# Shaping a nanobody against Elongin-B

A phenylalanine on a strand of Elongin-B offers its ring at the centre of this site, with a helix and several loops nearby. The binder is a nanobody, numbered sequentially along its chain. All structures and binding effects here are model predictions and should not be taken as experimental findings.

Target sequence: MDVFLMIRRHKTTIFTDAKESSTVFELKRIVEGILKRPPDEQRLYKDDQLLDDGKTLGECGFTSQTARPQAPATVGLAFRAEDTFEALCIEPFSSPPELPDVMKPQDSGSSANEQAVQ

Starting binder: QVQLVESGGGSVQAGGSLRLSCAASGSFSSITALGWFRQAPGKEREGVAALWRPSGGAYYANSVKGRFTVSLDNAKNTVYLQMNSLKPEDTALYYCAASTHSFFVWGDENKMNYWGQGTQVTVSA

Structure prediction before any mutation:
């Protein structure tokens, strides 16, 4: 099952998809490829909850029902500076126009996706 | 190889509307993100609106939310930016950009693979 994610830190927002069965560590490897920071310098969060490397995204609560294409779930990201991790900090992100029948998370500047007519 | 050609720019009074078009040619199926950036005189180029094709999501800068709409016509390989309720602050050179990555980093021009030449939008008071 695919989950659709926004990985967010400060002003940075990365859109990507992953398997619900993927581990938190595997997601850190994706972040490493994009932002060039190794997994041991990363912390990933759901809301305020620090995520354990060995758990799957599904075990952390990212499911195909809660992390949907039109309402991706937020994964918080913090980096280590020398010996300590920075506090989790996510800058506000503009919301897409809200569709009448779309439900979305609201806890970190959530996005509701506008569907493009094709 | 992807080529992007913008059109639809021009001059309009505040409160008016314009629709920008960006025709894509070449390997359109490889594109995963399409969007618009703008650069006002004396300012840095900023992200305006983008489509992330894998999810179908559209994302906007706070300054344009509710006024601008990005959309894609797959049959014409064309992305549009409908700009309503235009303000003098929207005056800028507008660029179409595309990415072929398996991810999309909002507003990061350095992650975009292809760029158009830009089309000027001027909004008078």

At the start, the target's Phe15 is met by the binder's Trp52 and Tyr59 in CDR2 and Phe104 in CDR3. Each candidate is made from, and compared with, the best design so far, called the parent.

## 1. G57S

Would G57S make the binder hold the target more firmly?

Result: No, the predicted hold is weaker, and the parent stays. Gly57 in CDR2 has no steady contact, while serine only grazes the target's Pro69, Gln70 and Val102 as the pose shifts. A small polar side chain seems to offer little here.

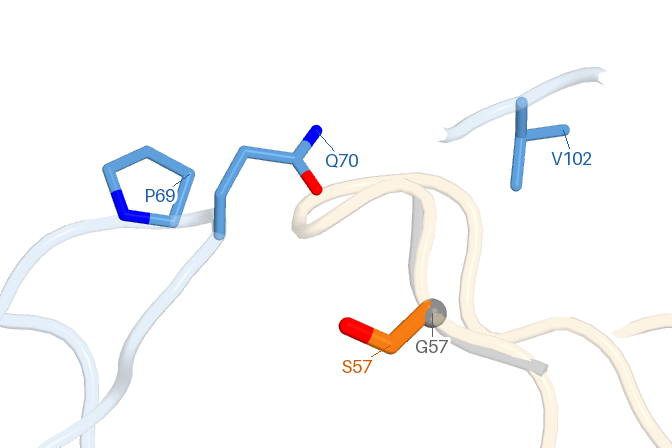
G57S near the target's Pro69, Gln70 and Val102, with the old residue gray, the new one orange and target residues blue. The close-ups each come from a single predicted structure, whose polar contacts are dashed; the text follows the consensus of the predictions, so the two can differ.

## 2. Y59E

Is the Y59E candidate expected to keep, gain or lose binding?

Result: It is likely to lose a great deal, and is dropped. Tyr59 lies against the target's Phe15 and Phe93, whereas glutamate yields no reliable pose. A charge is probably a poor partner for these two aromatic rings.

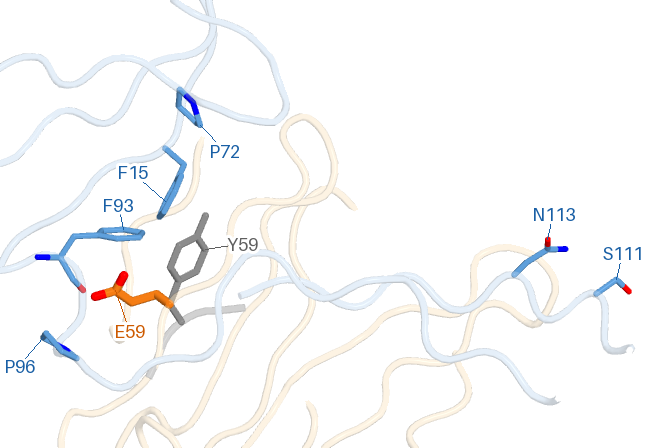
Y59E with target residues including Phe15, Pro72, Phe93 and Pro96.

## 3. Y59G

What effect does Y59G have on affinity?

Result: Predicted affinity falls sharply, so Tyr59 stays. Glycine removes the side chain that meets the target's Phe15 and Phe93, and the model cannot place the binder with confidence. Since glycine adds no charge, the loss of nonpolar contact may be enough to explain the fall.

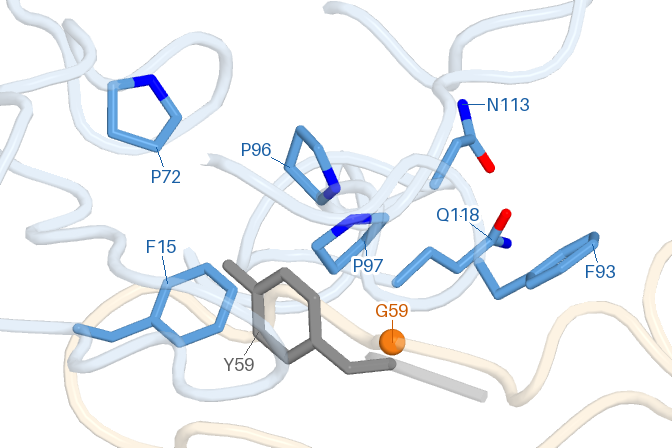
Y59G with target residues including Phe15, Pro72, Phe93 and Pro96.

## 4. A58T

If we make A58T, do we lose affinity?

Result: Yes, computed affinity falls, and the change is discarded. Ala58 in CDR2 brushes the target's Glu114, and threonine brushes Pro96 instead. The pose moves, and the binder's Lys111 gains a hydrogen bond to the backbone of the target's Ile34. These contacts do not explain the loss.

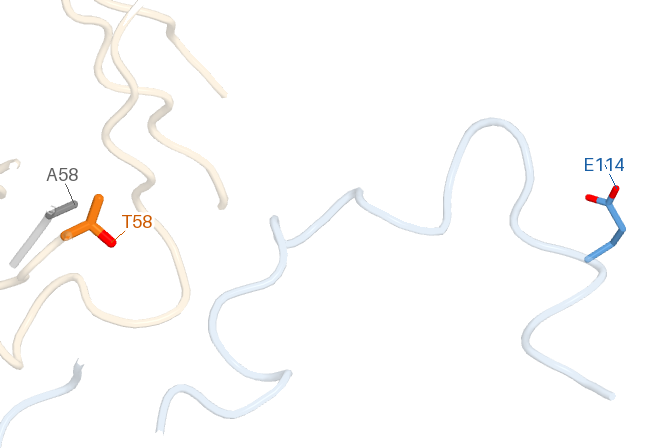
A58T beside the target's Glu114.

## 5. F104M

With F104M, would the binder grip more firmly?

Result: Yes, the modelled grip is firmer, and this becomes the parent. Like phenylalanine, methionine rests on the target's Phe15 and makes a backbone-to-backbone hydrogen bond with it. The pose adjusts, and the backbone of the binder's Ser102 gains a hydrogen bond to the target's Thr16. The more flexible side chain may let CDR3 settle along the strand.

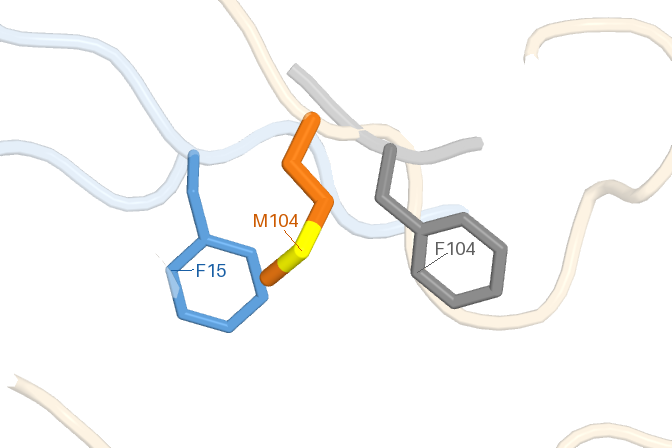
F104M beside the target's Phe15.

## 6. F103I

Should we expect F103I to keep, gain or lose binding?

Result: We should expect a large loss, so the parent stands. Phe103 in CDR3 leans on Ile34 in the target's helix, but isoleucine gives no dependable pose. Although also hydrophobic, it is shorter and branches near the backbone, so it may not reach as the ring does.

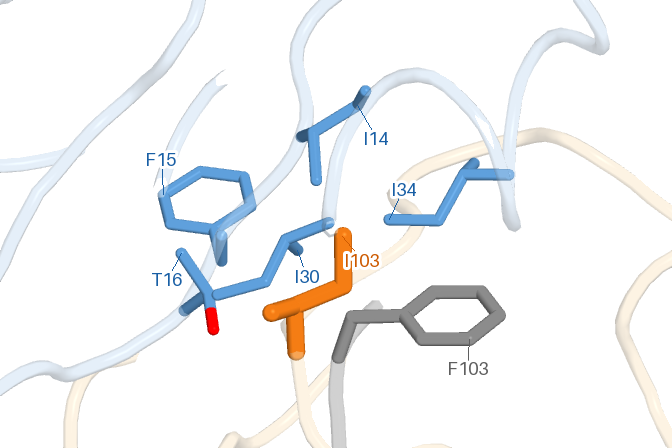
F103I laid onto the parent's pose, with the target's Ile14, Phe15, Thr16, Ile30 and Ile34.

## 7. P54L+G57L+Y59V

How does P54L+G57L+Y59V affect affinity?

Result: Predicted affinity increases, and all three CDR2 changes enter the parent. Leu54 sits against the target's Phe4 and Asp17, which proline only skims. Leu57 reaches the target's Phe15, Gln70 and Pro72, where glycine has no lasting contact. Val59 meets both Phe15 and Phe93, whereas tyrosine in the preceding parent meets only Phe15.

As the pose shifts, the binder's Gly56 gains a backbone hydrogen bond to the target's Gln70, and the bond from Ser102 to Thr16 is lost. Broader nonpolar coverage plausibly helps, but no single change can take the credit.

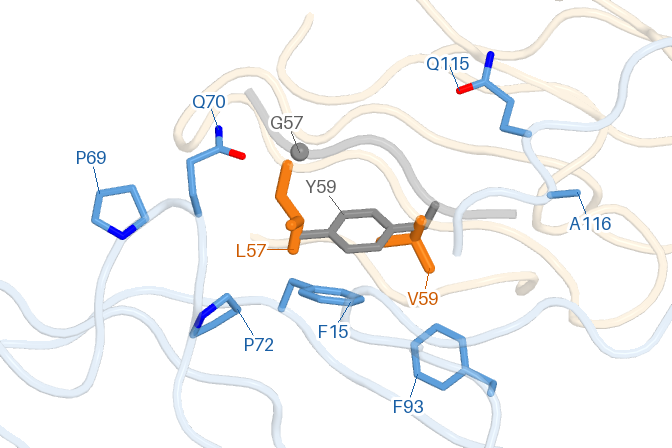
G57L and Y59V with target residues including Phe15, Pro69, Gln70, Pro72 and Phe93.

## 8. L54F+S55E+L57W

Does making L54F+S55E+L57W cost affinity?

Result: Yes, modelled affinity drops steeply, and none of the changes is kept. In the parent, Leu54 and Leu57 cover target surface from Phe4 to Pro72. Ser55 touches Phe4 and Pro69, and hydrogen-bonds to the Pro69 backbone and, through its own backbone, to Gln70. The candidate has no convincing pose. Two large rings and a charge may crowd the loop, though their effects cannot be separated.

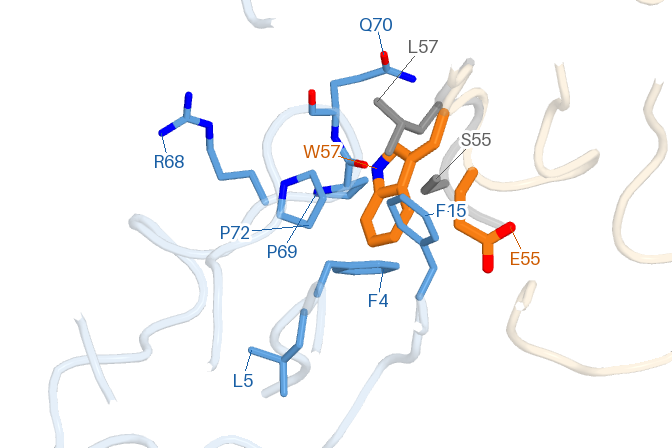
S55E and L57W laid onto the parent's pose, with target residues including Phe4, Phe15, Pro69, Gln70 and Pro72.

## 9. F103I

With CDR2 reshaped, would F103I give a firmer hold?

Result: No, the predicted hold is far weaker, and Phe103 remains. Replacing the ring that touches the target's Ile34 again leaves the pose unresolved. The new CDR2 contacts apparently cannot compensate.

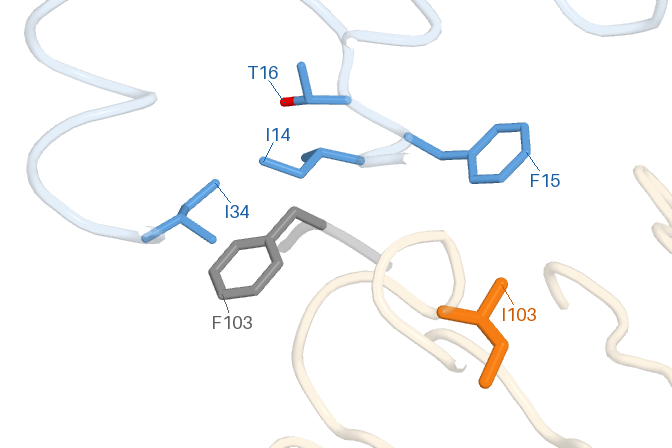
F103I laid onto the parent's pose, with the target's Ile14, Phe15, Thr16 and Ile34.

## 10. G56N+L57S+F103L

Is G56N+L57S+F103L likely to keep, gain or lose binding?

Result: It is predicted to lose heavily, and is set aside. The changes disturb Gly56, which bonds to the target's Gln70, Leu57, which covers Phe15, Gln70 and Pro72, and Phe103, which meets Ile34. No trustworthy pose emerges. Losing the leucine or the ring could each matter, as could replacing the flexible glycine.

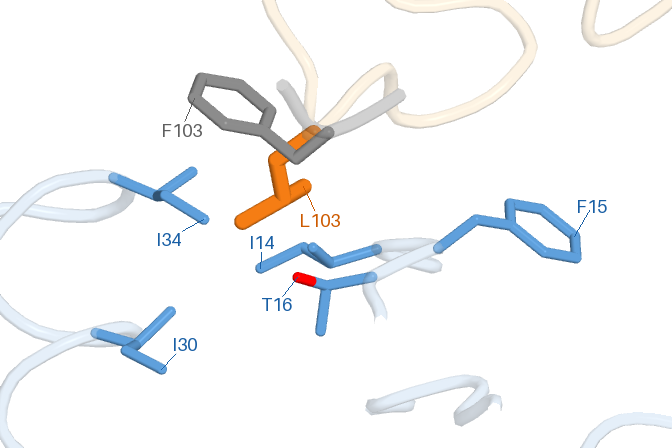
F103L laid onto the parent's pose, with the target's Ile14, Phe15, Thr16, Ile30 and Ile34.

## 11. S55G

What does S55G do to affinity?

Result: It has no discernible effect on predicted affinity, and the parent keeps serine. Glycine only grazes the target's Pro69 and Gln70, giving up serine's hydrogen bonds and its contact with Phe4. The pose shifts, and the binder's Gly56 also loses its bond to Gln70. These bonds seem to add little overall, perhaps because water can satisfy the same groups.

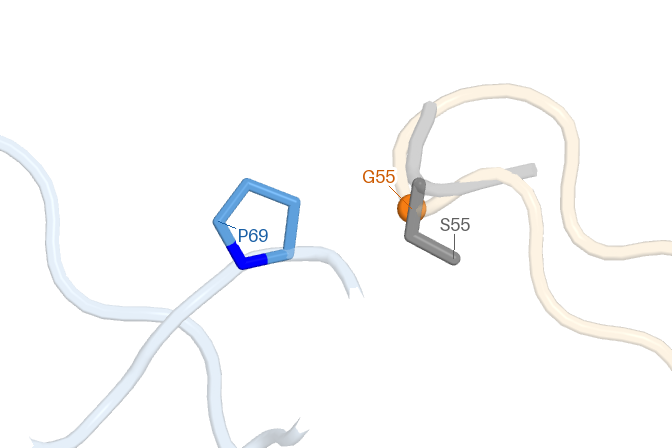
S55G beside the target's Pro69.

## 12. M104F

If we reverse the earlier change with M104F, do we lose affinity?

Result: No, computed affinity is about the same, and Met104 stays. The pose moves, but both residues touch the target's Phe15 and keep the backbone hydrogen bond to it. Methionine's earlier advantage therefore seems to depend on the rest of the binder.

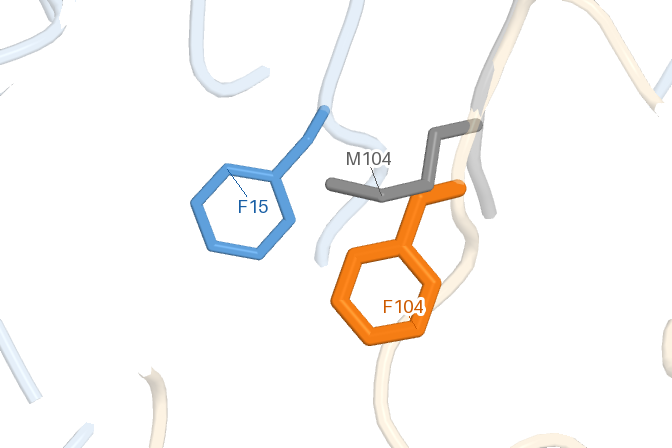
M104F beside the target's Phe15.

## 13. F103W

Would the binder hold on more firmly with F103W?

Result: Yes, it is predicted to, and this becomes the parent. Tryptophan keeps phenylalanine's contact with the target's Ile34 and, in a shifted pose, adds Thr16. Its larger flat ring probably spans the space between helix and strand, which fits the poor showing of the smaller isoleucine.

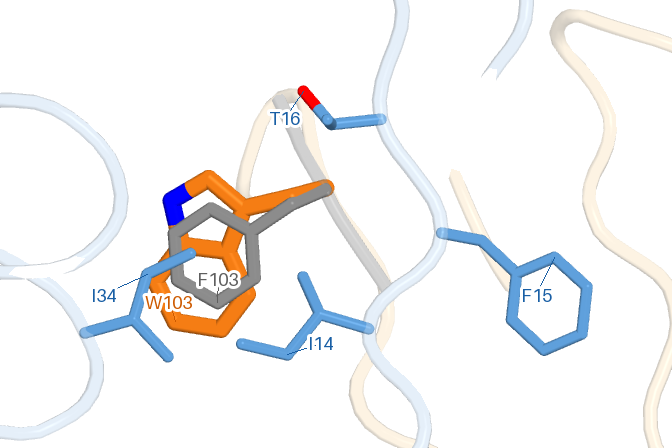
F103W with the target's Ile14, Phe15, Thr16 and Ile34.

## 14. L57K

Is L57K expected to keep, gain or lose binding?

Result: A severe loss is expected, so Leu57 is retained. Leucine nestles against the target's Phe15, Gln70 and Pro72, while lysine leaves the binder's placement uncertain. This largely nonpolar patch probably cannot repay the cost of stripping water from a charge.

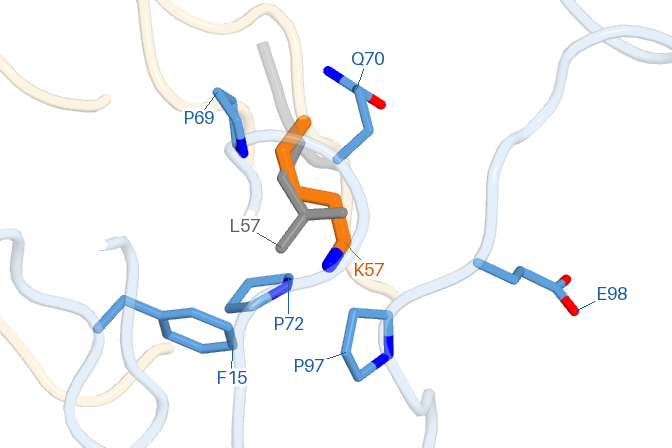
L57K laid onto the parent's pose, with target residues including Phe15, Pro69, Gln70 and Pro72.

## 15. L54Q

How does affinity respond to L54Q?

Result: Predicted affinity is essentially unchanged, and the parent keeps leucine. Glutamine trades contact with the target's Phe4 and Asp17 for a hydrogen bond to Asp17, and the pose shifts. With a ring and an acid side by side, this spot seems to accept either kind of interaction.

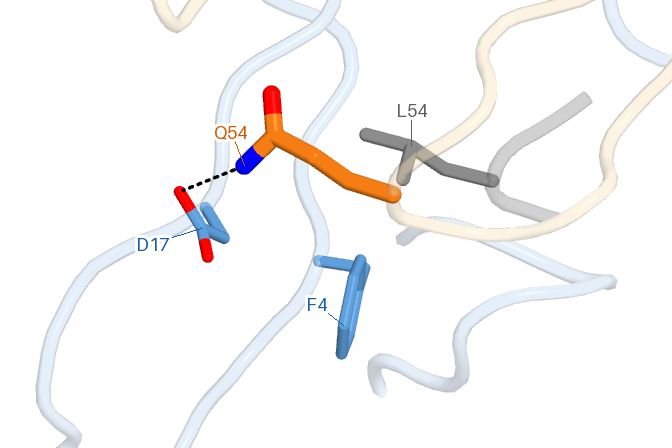
L54Q with the target's Phe4 and Asp17.

## The best design

The best design is candidate 13, carrying P54L+G57L+Y59V+F103W+F104M. It is predicted to bind far better than the starting binder, and its modelled interface is confident.

Final binder: QVQLVESGGGSVQAGGSLRLSCAASGSFSSITALGWFRQAPGKEREGVAALWRLSGLAVYANSVKGRFTVSLDNAKNTVYLQMNSLKPEDTALYYCAASTHSWMVWGDENKMNYWGQGTQVTVSA

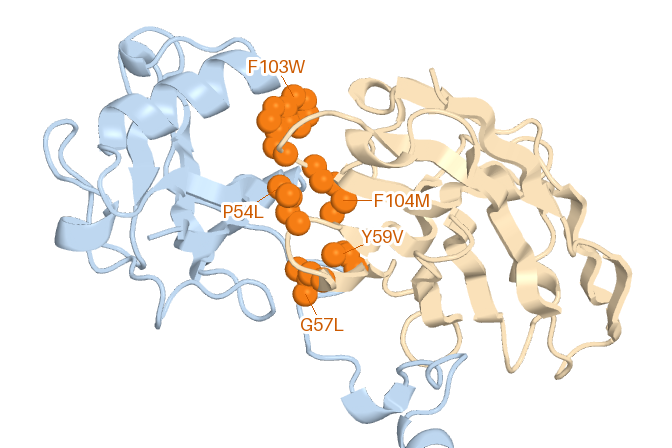
The final complex, with the target pale blue, the binder pale orange and the side chains that differ from the start as orange spheres.

## What does this target want from a binder?

The predictions favor nonpolar side chains around the target's Phe15, supplied by the binder's Trp52, Leu57, Val59 and Met104. Position 59 also reaches the target's Phe93 and works with tyrosine or, in the reshaped loop, valine. In that setting, position 104 accepts methionine or phenylalanine. Position 103 does best with a large aromatic ring, tryptophan, against the target's Thr16 and Ile34.

Backbone hydrogen bonds frame this core, joining the binder's Met104 and Trp106 to the target's Phe15 and Thr13, and framework residues Tyr60 and Asn62 to Ser95 and Ser94. There is more freedom at binder position 54, which takes leucine or glutamine, and at 55, which takes serine or glycine.

The predictions argue against serine or lysine at 57, threonine at 58, glutamate or glycine at 59, isoleucine at 103, and loading CDR2 with large rings and a charge all at once.